Nanobody variants against a bacterial cytidyltransferase-like protein

The target is a cytidyltransferase-like domain-containing protein from bacteria.

Target sequence: MAKALVFGTFDVLHEGHKFFLTKAKELADELIAVVALDEYVEMIKKKKPVEDQYQRMENVRKTGIANEVVLSDKEIGTYIIVKEKNPDVIAFGYDQSELAEDFINWIKDNNLNIKTAVIDPFHPEQYKSSLLSK

Starting nanobody, numbered sequentially along the chain: QVQLQESGGGLVEAGGSLRLSCLGSGLTSRLRAVGWFRQAPGKEREFVASIGWRTGSTNYADSVKGRFTISRDNAKNTVYLQMSSLKPEDTAVYYCAGGLPAFSVVWGQGTQVTVSS

Predicted structure:
């Protein structure tokens, strides 16, 4: 069974997040969603997330899209969760280019055979504008 | 892969100053940010300050703004927390933390800071 994996913060889950998860699920038979730690968000985004990591995980679970939802690693080093889950493909959002570049370098350095994909952005305004112009 | 080691903790009188250091080793080019958290006995760990690894952009908790300064020395792979105007409520174990691209955090072992009245 093919497995896909995604990373995300998923703070205050919205239609863009659901679109991302859905498109990632289409790449495989199973989808694993890795949710960012509160401490990570605080260091990077300069504020606490609106919802804590456990609420953010539960919101992703409630969509019913991902087969498994886990927290990102608290352990020293590296893409340990990727090694543990052994996905066939990792999908990245259009806004995750730095993460994608780092992952690609990491798989090369470790001689791993994991495919990568980039998921197009969610454009509800473009979709709604088309409907309204009728 | 990335290892963090704190130093510089100790005993200091209220109103005094200390500088904490966080030395990074290994694949430090993969860090996105380095920050400091602290934990007093019986309390939850709390954010103190962070600095972007590439950007140098800083962020501070309200309780330490104007008293603490975070900085980075790229040549030494070291992040500093300069603490001034220390108060007894600053007493805690201070942890260095590194944000990694996989939304994960690497932690140092911690260094004790004790501020006497």
């Amino acid at each position: 069974m093919a497995k896909a994996l995604v990373f995300g913060t998923f703070d205050v889950l919205h239609e863009g997040h659901k679109f991302f998860l859905t498109k990632a699920k289409e790449l495989a038979d199973e989808l694993i969603a890795v949710v960012a730690l509160d401490e990570y968000v605080e260091m990077i985004k300069k504020k606490k997330p609106v919802e804590d990591q456990y609420q953010r995980m539960e919101n992703v679970r409630k969509t019913g899209i991902a087969n498994e939802v886990v927290l990102s690693d608290k352990e020293i080093g590296t893409y340990i969760i990727v090694k543990e889950k052994n996905p066939d493909v990792i999908a990245f959002g259009y806004d995750q280019s730095e993460l994608a570049e780092d992952f690609i370098n990491w798989i090369k350095d470790n001689n791993l055979n994991i495919k990568t994909a980039v998921i197009d952005p969610f454009h509800p305004e473009q979709y709604k504008s088309s409907l309204l112009s009728k | 892969q990335v290892q963090l080691q704190e130093s510089g903790g100790g005993l200091v009188e209220a109103g005094g100053s200390l500088r904490l250091s966080c030395l990074g080793s290994g694949l430090t080019s993969r860090l996105r940010a380095v920050g400091w958290f602290r934990q007093a006995p019986g309390k939850e760990r709390e954010f103190v300050a962070s600095i972007g690894w590439r950007t140098g952009s800083t962020n501070y908790a309200d309780s330490v703004k104007g008293r603490f300064t975070i900085s980075r020395d790229n040549a030494k792979n070291t992040v500093y927390l300069q603490m001034s105007s220390l108060k007894p409520e600053d007493t805690a174990v201070y942890y260095c933390a590194g944000g990694l691209p996989a939304f994960s955090v690497v932690w140092g072992q911690g260094t004790q800071v004790t501020v006497s009245s």

All structures and mutation effects here are computed predictions, not measurements.

1. The first variant has threonine in place of Gly35, a CDR1 residue that only grazes the target's Met43. In the presence of this mutation, predicted binding appears greatly diminished. No reliable complex emerges, so the new contacts are unknown. Glycine has no side chain, and there may be no room here for a branched one. The starting design remains the running best.

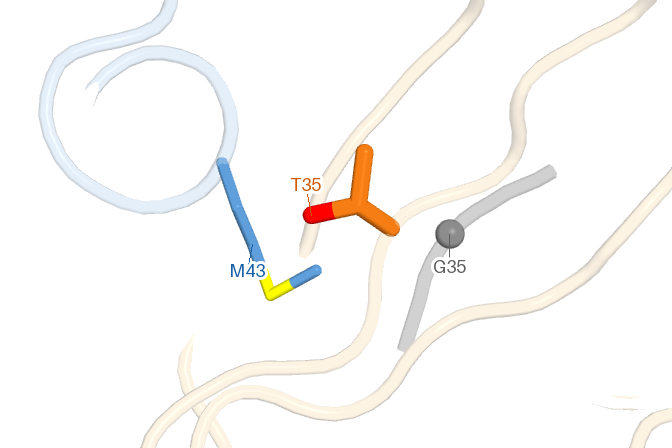
Threonine in place of binder Gly35 near target Met43, with the old side chain gray, the new one orange and target residues blue, as in all close-ups. Throughout, dashed lines are the polar contacts of just the one model drawn; some don't hold up in repeat predictions, and the text doesn't count them.

2. Alanine goes in place of Arg54, in CDR2, which has no consistent contact with the target. With alanine there, the binder is predicted to bind about as well as the running best. Ala54 also stays clear of the target, suggesting that the long, charged side chain contributes little in this design. The mutation is not kept.

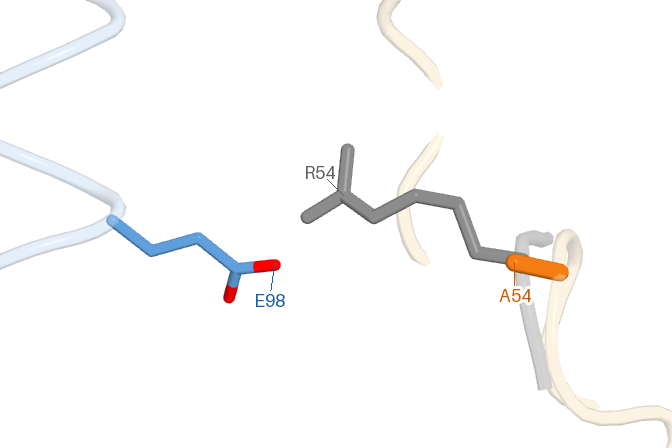
Alanine in place of binder Arg54, shown with target Glu98.

3. This variant has threonine in place of Leu100, a CDR3 residue lying against the target's Gly77. The binder's modelled hold on the target is essentially unchanged. Thr100 makes a backbone hydrogen bond to target Tyr40, while binder Pro101 and Phe103 pick up target Glu98 and Leu99, respectively. Meanwhile, binder Ala102 loses target Phe7, and binder Val105 loses target Leu37. The gains and losses probably cancel, and Leu100 stays.

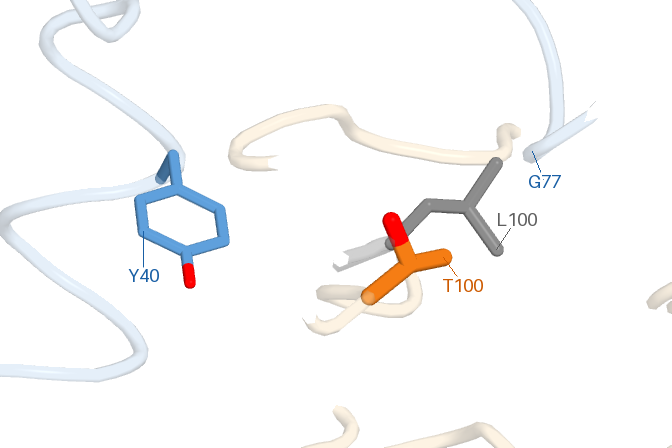
Threonine in place of binder Leu100, with target Tyr40 and Gly77.

4. Leucine goes in place of Ala33, in CDR1, which lightly brushes the target's Met43 and Ile44. The mutation sharply weakens predicted binding, and the binder finds no dependable placement on the target. Although a hydrophobic side chain suits these neighbours chemically, leucine probably reaches too far for the space available. The running best is unchanged.

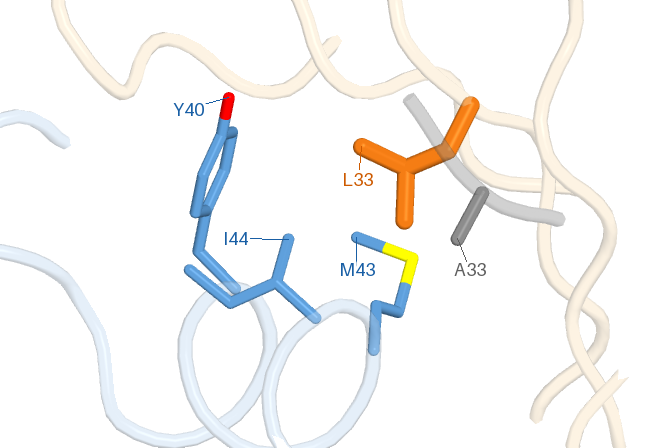
Leucine in place of binder Ala33, with target Tyr40, Met43 and Ile44.

5. Next is isoleucine in place of Val105, a CDR3 residue resting on the target's Leu37, Tyr40 and Met43. Incorporating it is predicted to boost affinity. Ile105 keeps Tyr40 and Met43 and trades Leu37 for Glu39. Binder Arg45 gains a salt bridge to that same glutamate, while binder Leu100 leaves target Gly77. The extra carbon likely fills the space against this target helix more fully while preserving valine's branched shape. This variant becomes the running best.

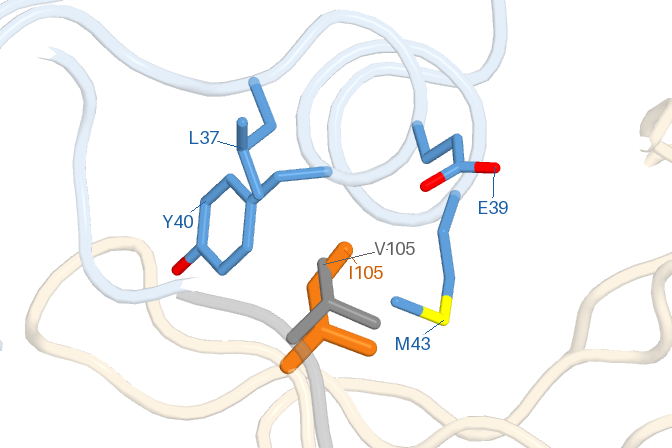
Isoleucine in place of binder Val105, with target Leu37, Glu39, Tyr40 and Met43.

6. Two mutations come together: leucine in place of Ile51, which skims the target's Lys46 from CDR2, and valine in place of Ile105, which sits against target Glu39, Tyr40 and Met43. In their presence, predicted binding appears diminished. Leu51 is as marginal a contact as before. Val105 loses Glu39, and the salt bridge from binder Arg45 goes too. Undoing the gain of variant 5 could explain the decline, though leucine's share is not tested separately. Neither mutation is kept.

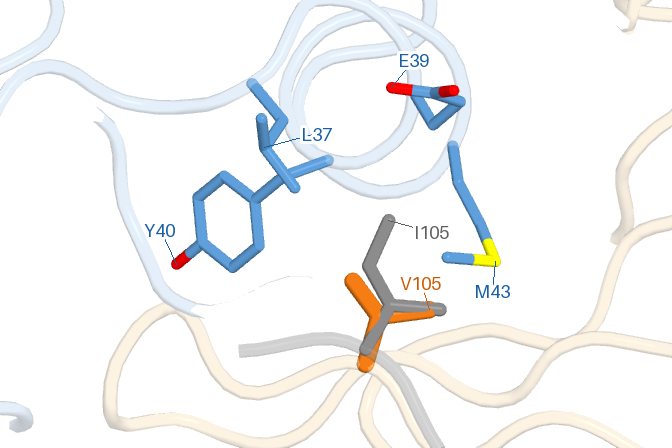
Valine in place of binder Ile105, with target Leu37, Glu39, Tyr40 and Met43.

7. Tyrosine goes in place of Phe103. This CDR3 residue nestles among the target's Phe7, Gly8, Ala36 and Tyr40, and its backbone hydrogen-bonds to target Ser72. With tyrosine there, the binder is expected to bind about the same. Tyr103 retains those contacts, reaches target Leu99 and hydrogen-bonds to target Gln96. The backbone of binder Ala102 also bonds to Ser72. The shared aromatic ring probably does most of the work, and the hydroxyl's new bond may only repay the cost of leaving water. Phe103 stays.

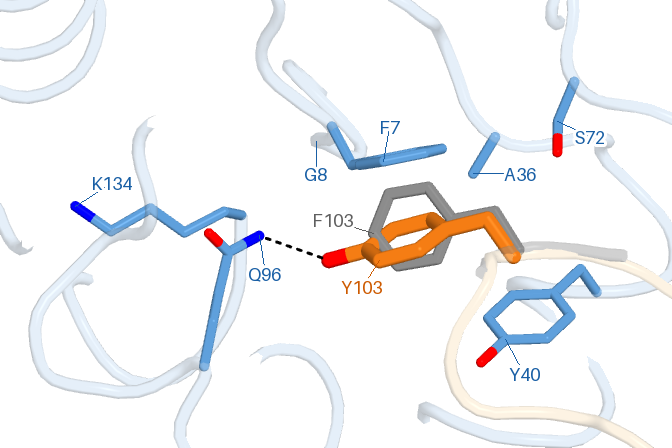
Tyrosine in place of binder Phe103, with target residues including Phe7, Gly8, Ala36, Tyr40, Ser72 and Gln96.

8. This variant has isoleucine in place of Ala33, at the edge of contact with the target's Met43 and Ile44. The binder's modelled hold loosens. Ile33 does press against both residues, and binder Leu100 regains target Gly77, so the contacts alone do not explain the loss. Isoleucine may be too bulky here, though it is better tolerated than leucine. It is not carried forward.

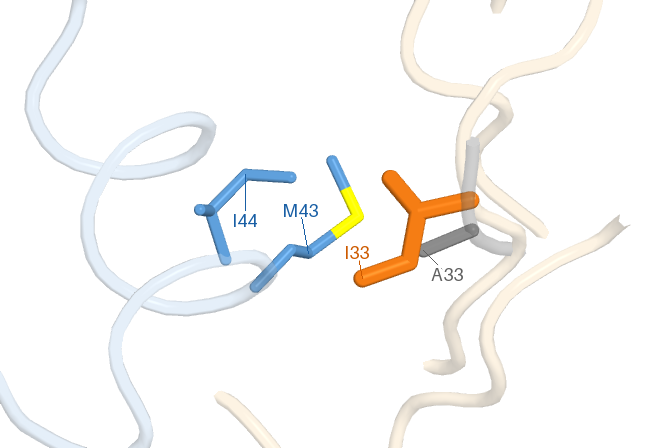
Isoleucine in place of binder Ala33, with target Met43 and Ile44.

9. Asparagine goes in place of Phe103, whose ring lies among the target's Phe7, Gly8, Ala36 and Tyr40. The mutation weakens predicted binding. Asn103 keeps Ala36, Tyr40 and the backbone bond to target Ser72, and it hydrogen-bonds to the backbone of Gly8, but it loses Phe7. Taken with the tyrosine result, this suggests that the pocket needs a large ring, for which a small polar amide is a poor substitute. The running best keeps Phe103.

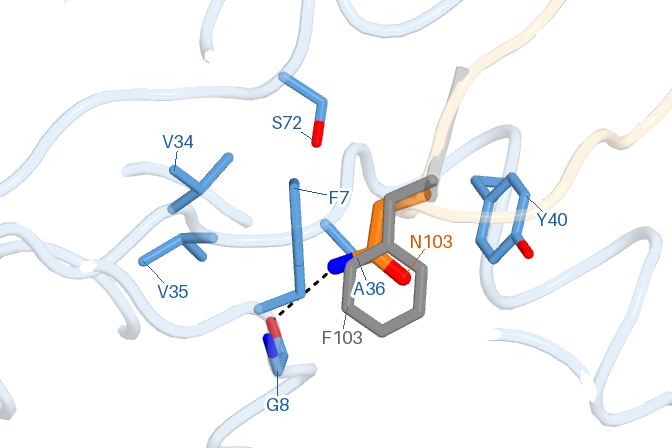
Asparagine in place of binder Phe103, with target residues including Phe7, Gly8, Ala36, Tyr40 and Ser72.

10. Next is threonine in place of Asn59, a CDR2 residue leaning on the target's Lys46. Incorporating it is not expected to alter affinity appreciably. Thr59 meets the same lysine, so either small polar side chain seems adequate for this contact. Asn59 stays.

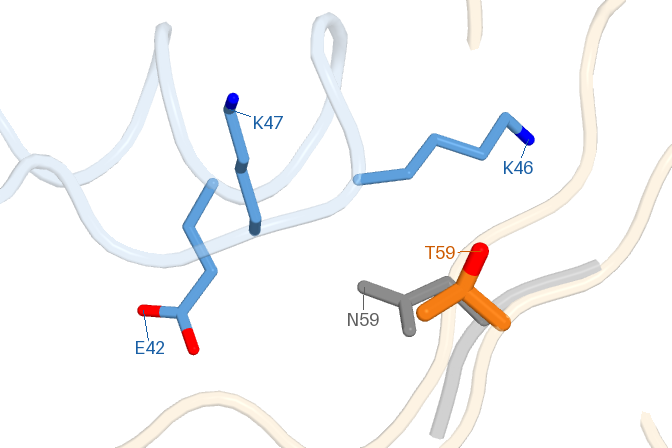
Threonine in place of binder Asn59, with target Glu42, Lys46 and Lys47.

11. This variant combines glutamate in place of Arg30 with proline in place of Gly98. In CDR1, Arg30 hydrogen-bonds to the target's Thr78 and forms a salt bridge with target Asp102. In CDR3, Gly98 only grazes target Met43. In the presence of both mutations, predicted binding appears severely diminished, and no trustworthy complex forms. Glutamate would bring a negative charge toward the aspartate, and proline could distort the base of CDR3. Either or both may be responsible, and both are dropped.

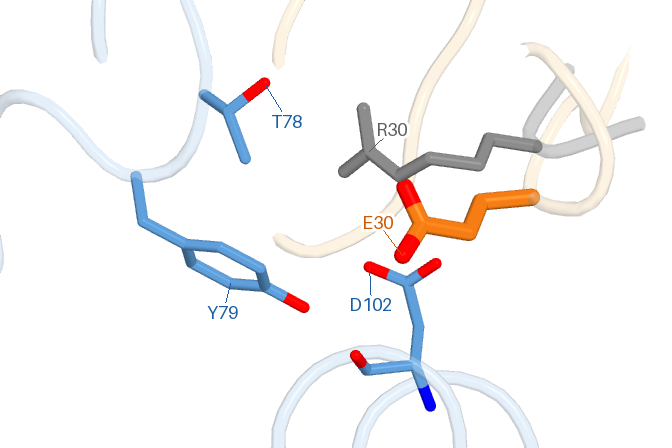
Glutamate in place of binder Arg30, laid onto the earlier design's pose, with target Thr78, Tyr79 and Asp102.

12. Threonine goes in place of Val106, a CDR3 residue touching the target's Ile76. With threonine there, the binder is predicted to bind much as before. Thr106 keeps the contact. The two side chains are nearly the same shape, and this spot apparently tolerates a hydroxyl where a methyl was. The running best retains Val106.

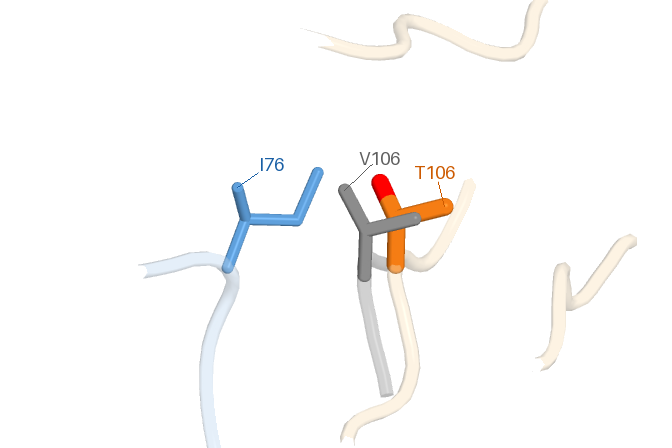
Threonine in place of binder Val106, with target Ile76.

13. This variant has tryptophan in place of Arg32 and proline in place of Ala102. In CDR1, Arg32 hydrogen-bonds to the target's Tyr40, lies against target Ile44 and forms a salt bridge with target Glu98. In CDR3, Ala102 touches target Phe7 and Tyr79. With the pair, the binder's modelled hold tightens. Trp32 gives up the polar bonds and spreads over target Ile44, Glu98, Leu99 and Asp102, while Pro102 adds target Thr78 to alanine's contacts. Binder Phe103 now reaches target Val34 and Val35, and binder Ser104 hydrogen-bonds to the backbone of target Gly77, though binder Leu100 loses a backbone bond to Tyr40. The broad indole may cover more surface and the proline may steady the loop, but their effects cannot be separated. Both enter the running best.

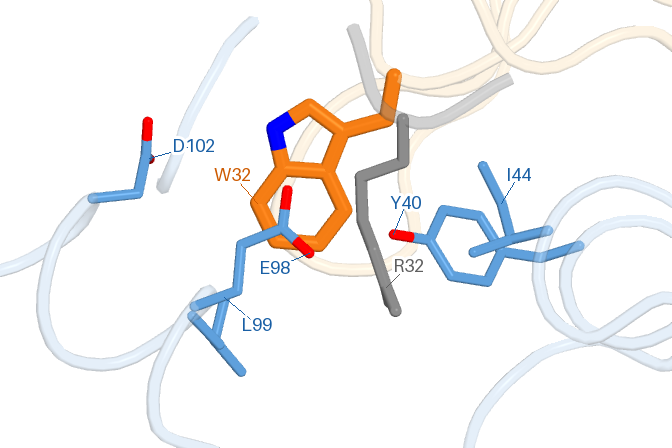
Tryptophan in place of binder Arg32, with target Tyr40, Ile44, Glu98, Leu99 and Asp102.

14. Threonine goes in place of Gly99, a CDR3 residue in faint contact with the target's Tyr40, Met43 and Ile44. The mutation weakens predicted binding. Thr99 meets these residues more firmly, but binder Arg30 and Pro102 both lose target Thr78, and binder Phe103 loses target Val34. The added side chain probably nudges the loops out of their seating. Gly99 stays.

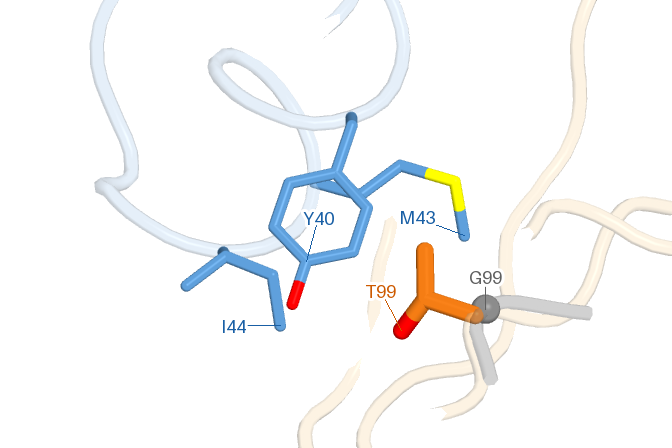
Threonine in place of binder Gly99, with target Tyr40, Met43 and Ile44.

15. Next is proline in place of Ala33, which still only brushes the target's Met43 and Ile44. Incorporating it is predicted to reduce affinity greatly. Pro33 contacts both residues, and binder Leu100 regains target Gly77. However, binder Arg30 loses its hydrogen bond to target Thr78, binder Ser50 loses its bond to the Met43 backbone, and framework Phe37 leaves target Glu39. Proline restricts the backbone and lacks an amide hydrogen, so it may distort this stretch of CDR1 and shift the wider binding face. It is not kept.

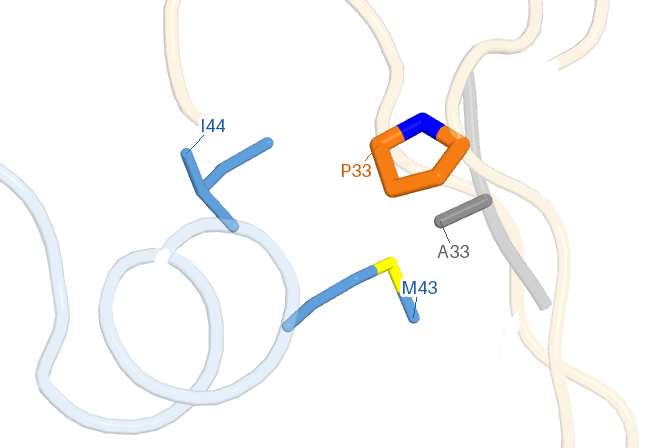
Proline in place of binder Ala33, with target Met43 and Ile44.

16. Asparagine goes in place of Pro101, a CDR3 residue that rests on the target's Asp102 and makes a backbone hydrogen bond to target Thr78. In its presence, predicted binding appears enhanced. Asn101 hydrogen-bonds to target Tyr40 and Asp102, pairs backbone to backbone with target Tyr79, and lies against Tyr79 and target Leu99. Binder Leu100 returns to target Gly77. These gains seem to outweigh the loss of binder Arg30's bond to Thr78, binder Trp32's contact with Leu99, and a salt bridge that binder Arg54 has meanwhile formed with target Glu98. Asparagine offers both a polar side chain and a backbone amide hydrogen, which likely suits these polar neighbours. This variant becomes the running best.

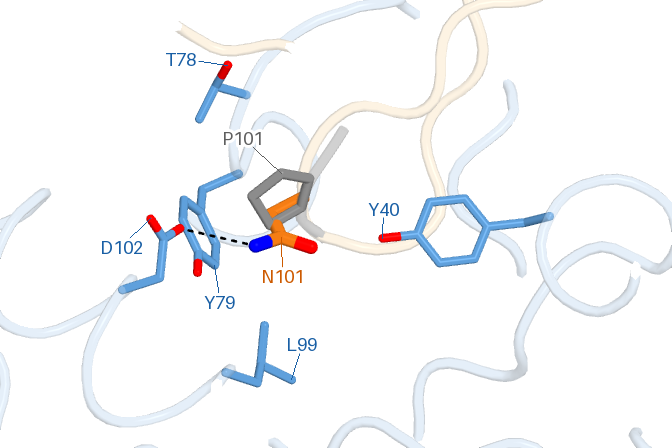
Asparagine in place of binder Pro101, with target Tyr40, Thr78, Tyr79, Leu99 and Asp102.

17. This variant has valine in place of Ala33, again just within reach of the target's Met43 and Ile44. With valine there, the binder is predicted to bind better. Val33 settles against both residues, and framework Phe47 gains Met43, while binder Trp32 lets go of Ile44. Valine seems large enough to fill the gap without the crowding suspected for isoleucine and leucine, although those were tried in earlier backgrounds. The mutation is kept.

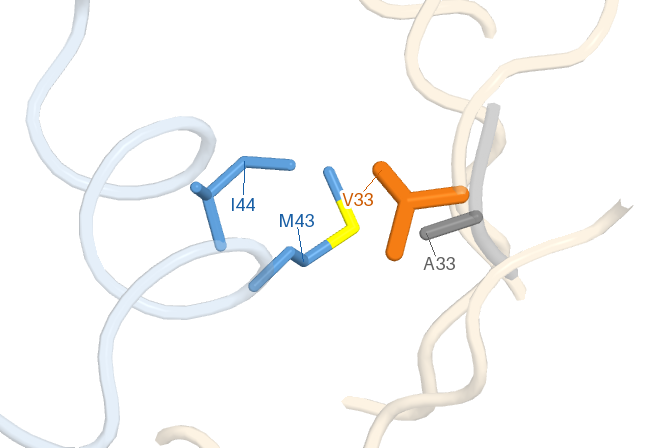
Valine in place of binder Ala33, with target Met43 and Ile44.

Variant 17 is the best design overall, carrying Trp32, Val33, Asn101, Pro102 and Ile105. Its interface is modelled with confidence, and it is predicted to bind far better than the starting nanobody.

Final sequence: QVQLQESGGGLVEAGGSLRLSCLGSGLTSRLWVVGWFRQAPGKEREFVASIGWRTGSTNYADSVKGRFTISRDNAKNTVYLQMSSLKPEDTAVYYCAGGLNPFSIVWGQGTQVTVSS

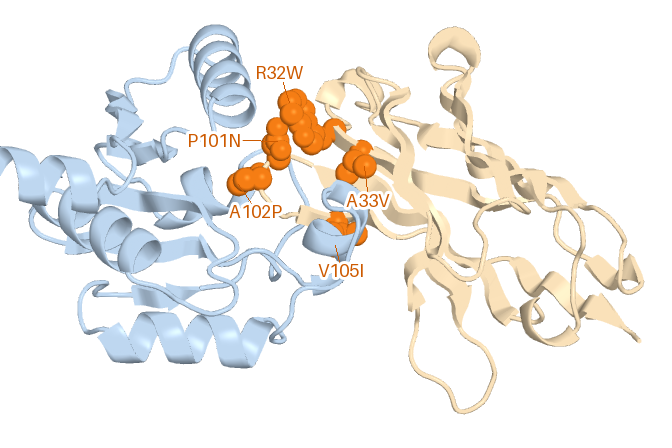
The whole final complex, with the target pale blue, the binder pale orange and side chains that differ from the start as orange spheres.

The predictions favor close, moderately sized hydrophobic packing against the target helix bearing Glu39, Tyr40, Met43 and Ile44. Valine at binder position 33 and isoleucine at 105 suit it, alongside framework Phe37, Phe47 and Trp107 and hydrogen bonds from binder Ser50 and Asn59 to the Met43 backbone. They also favor an aromatic ring, phenylalanine or tyrosine, at binder position 103, in the pocket lined by target Phe7, Gly8, Val34, Val35, Ala36 and Tyr40.

Around target Tyr40, Tyr79 and Asp102, the predictions favor hydrogen bonding from asparagine at binder position 101. Binder Arg30 and Arg54 both pair with that aspartate in the final model, although Arg54 is dispensable in the starting design. Tryptophan at binder position 32 and proline at 102 are favored as a pair. Threonine at binder position 59, 100 or 106 makes little predicted difference.

The predictions disfavor threonine in place of binder Gly35 or Gly99, leucine, isoleucine or proline at 33, asparagine at 103, and the combination of glutamate at 30 with proline at 98. Near target Met43 especially, they favor added bulk only where it fits without displacing the rest of the interface.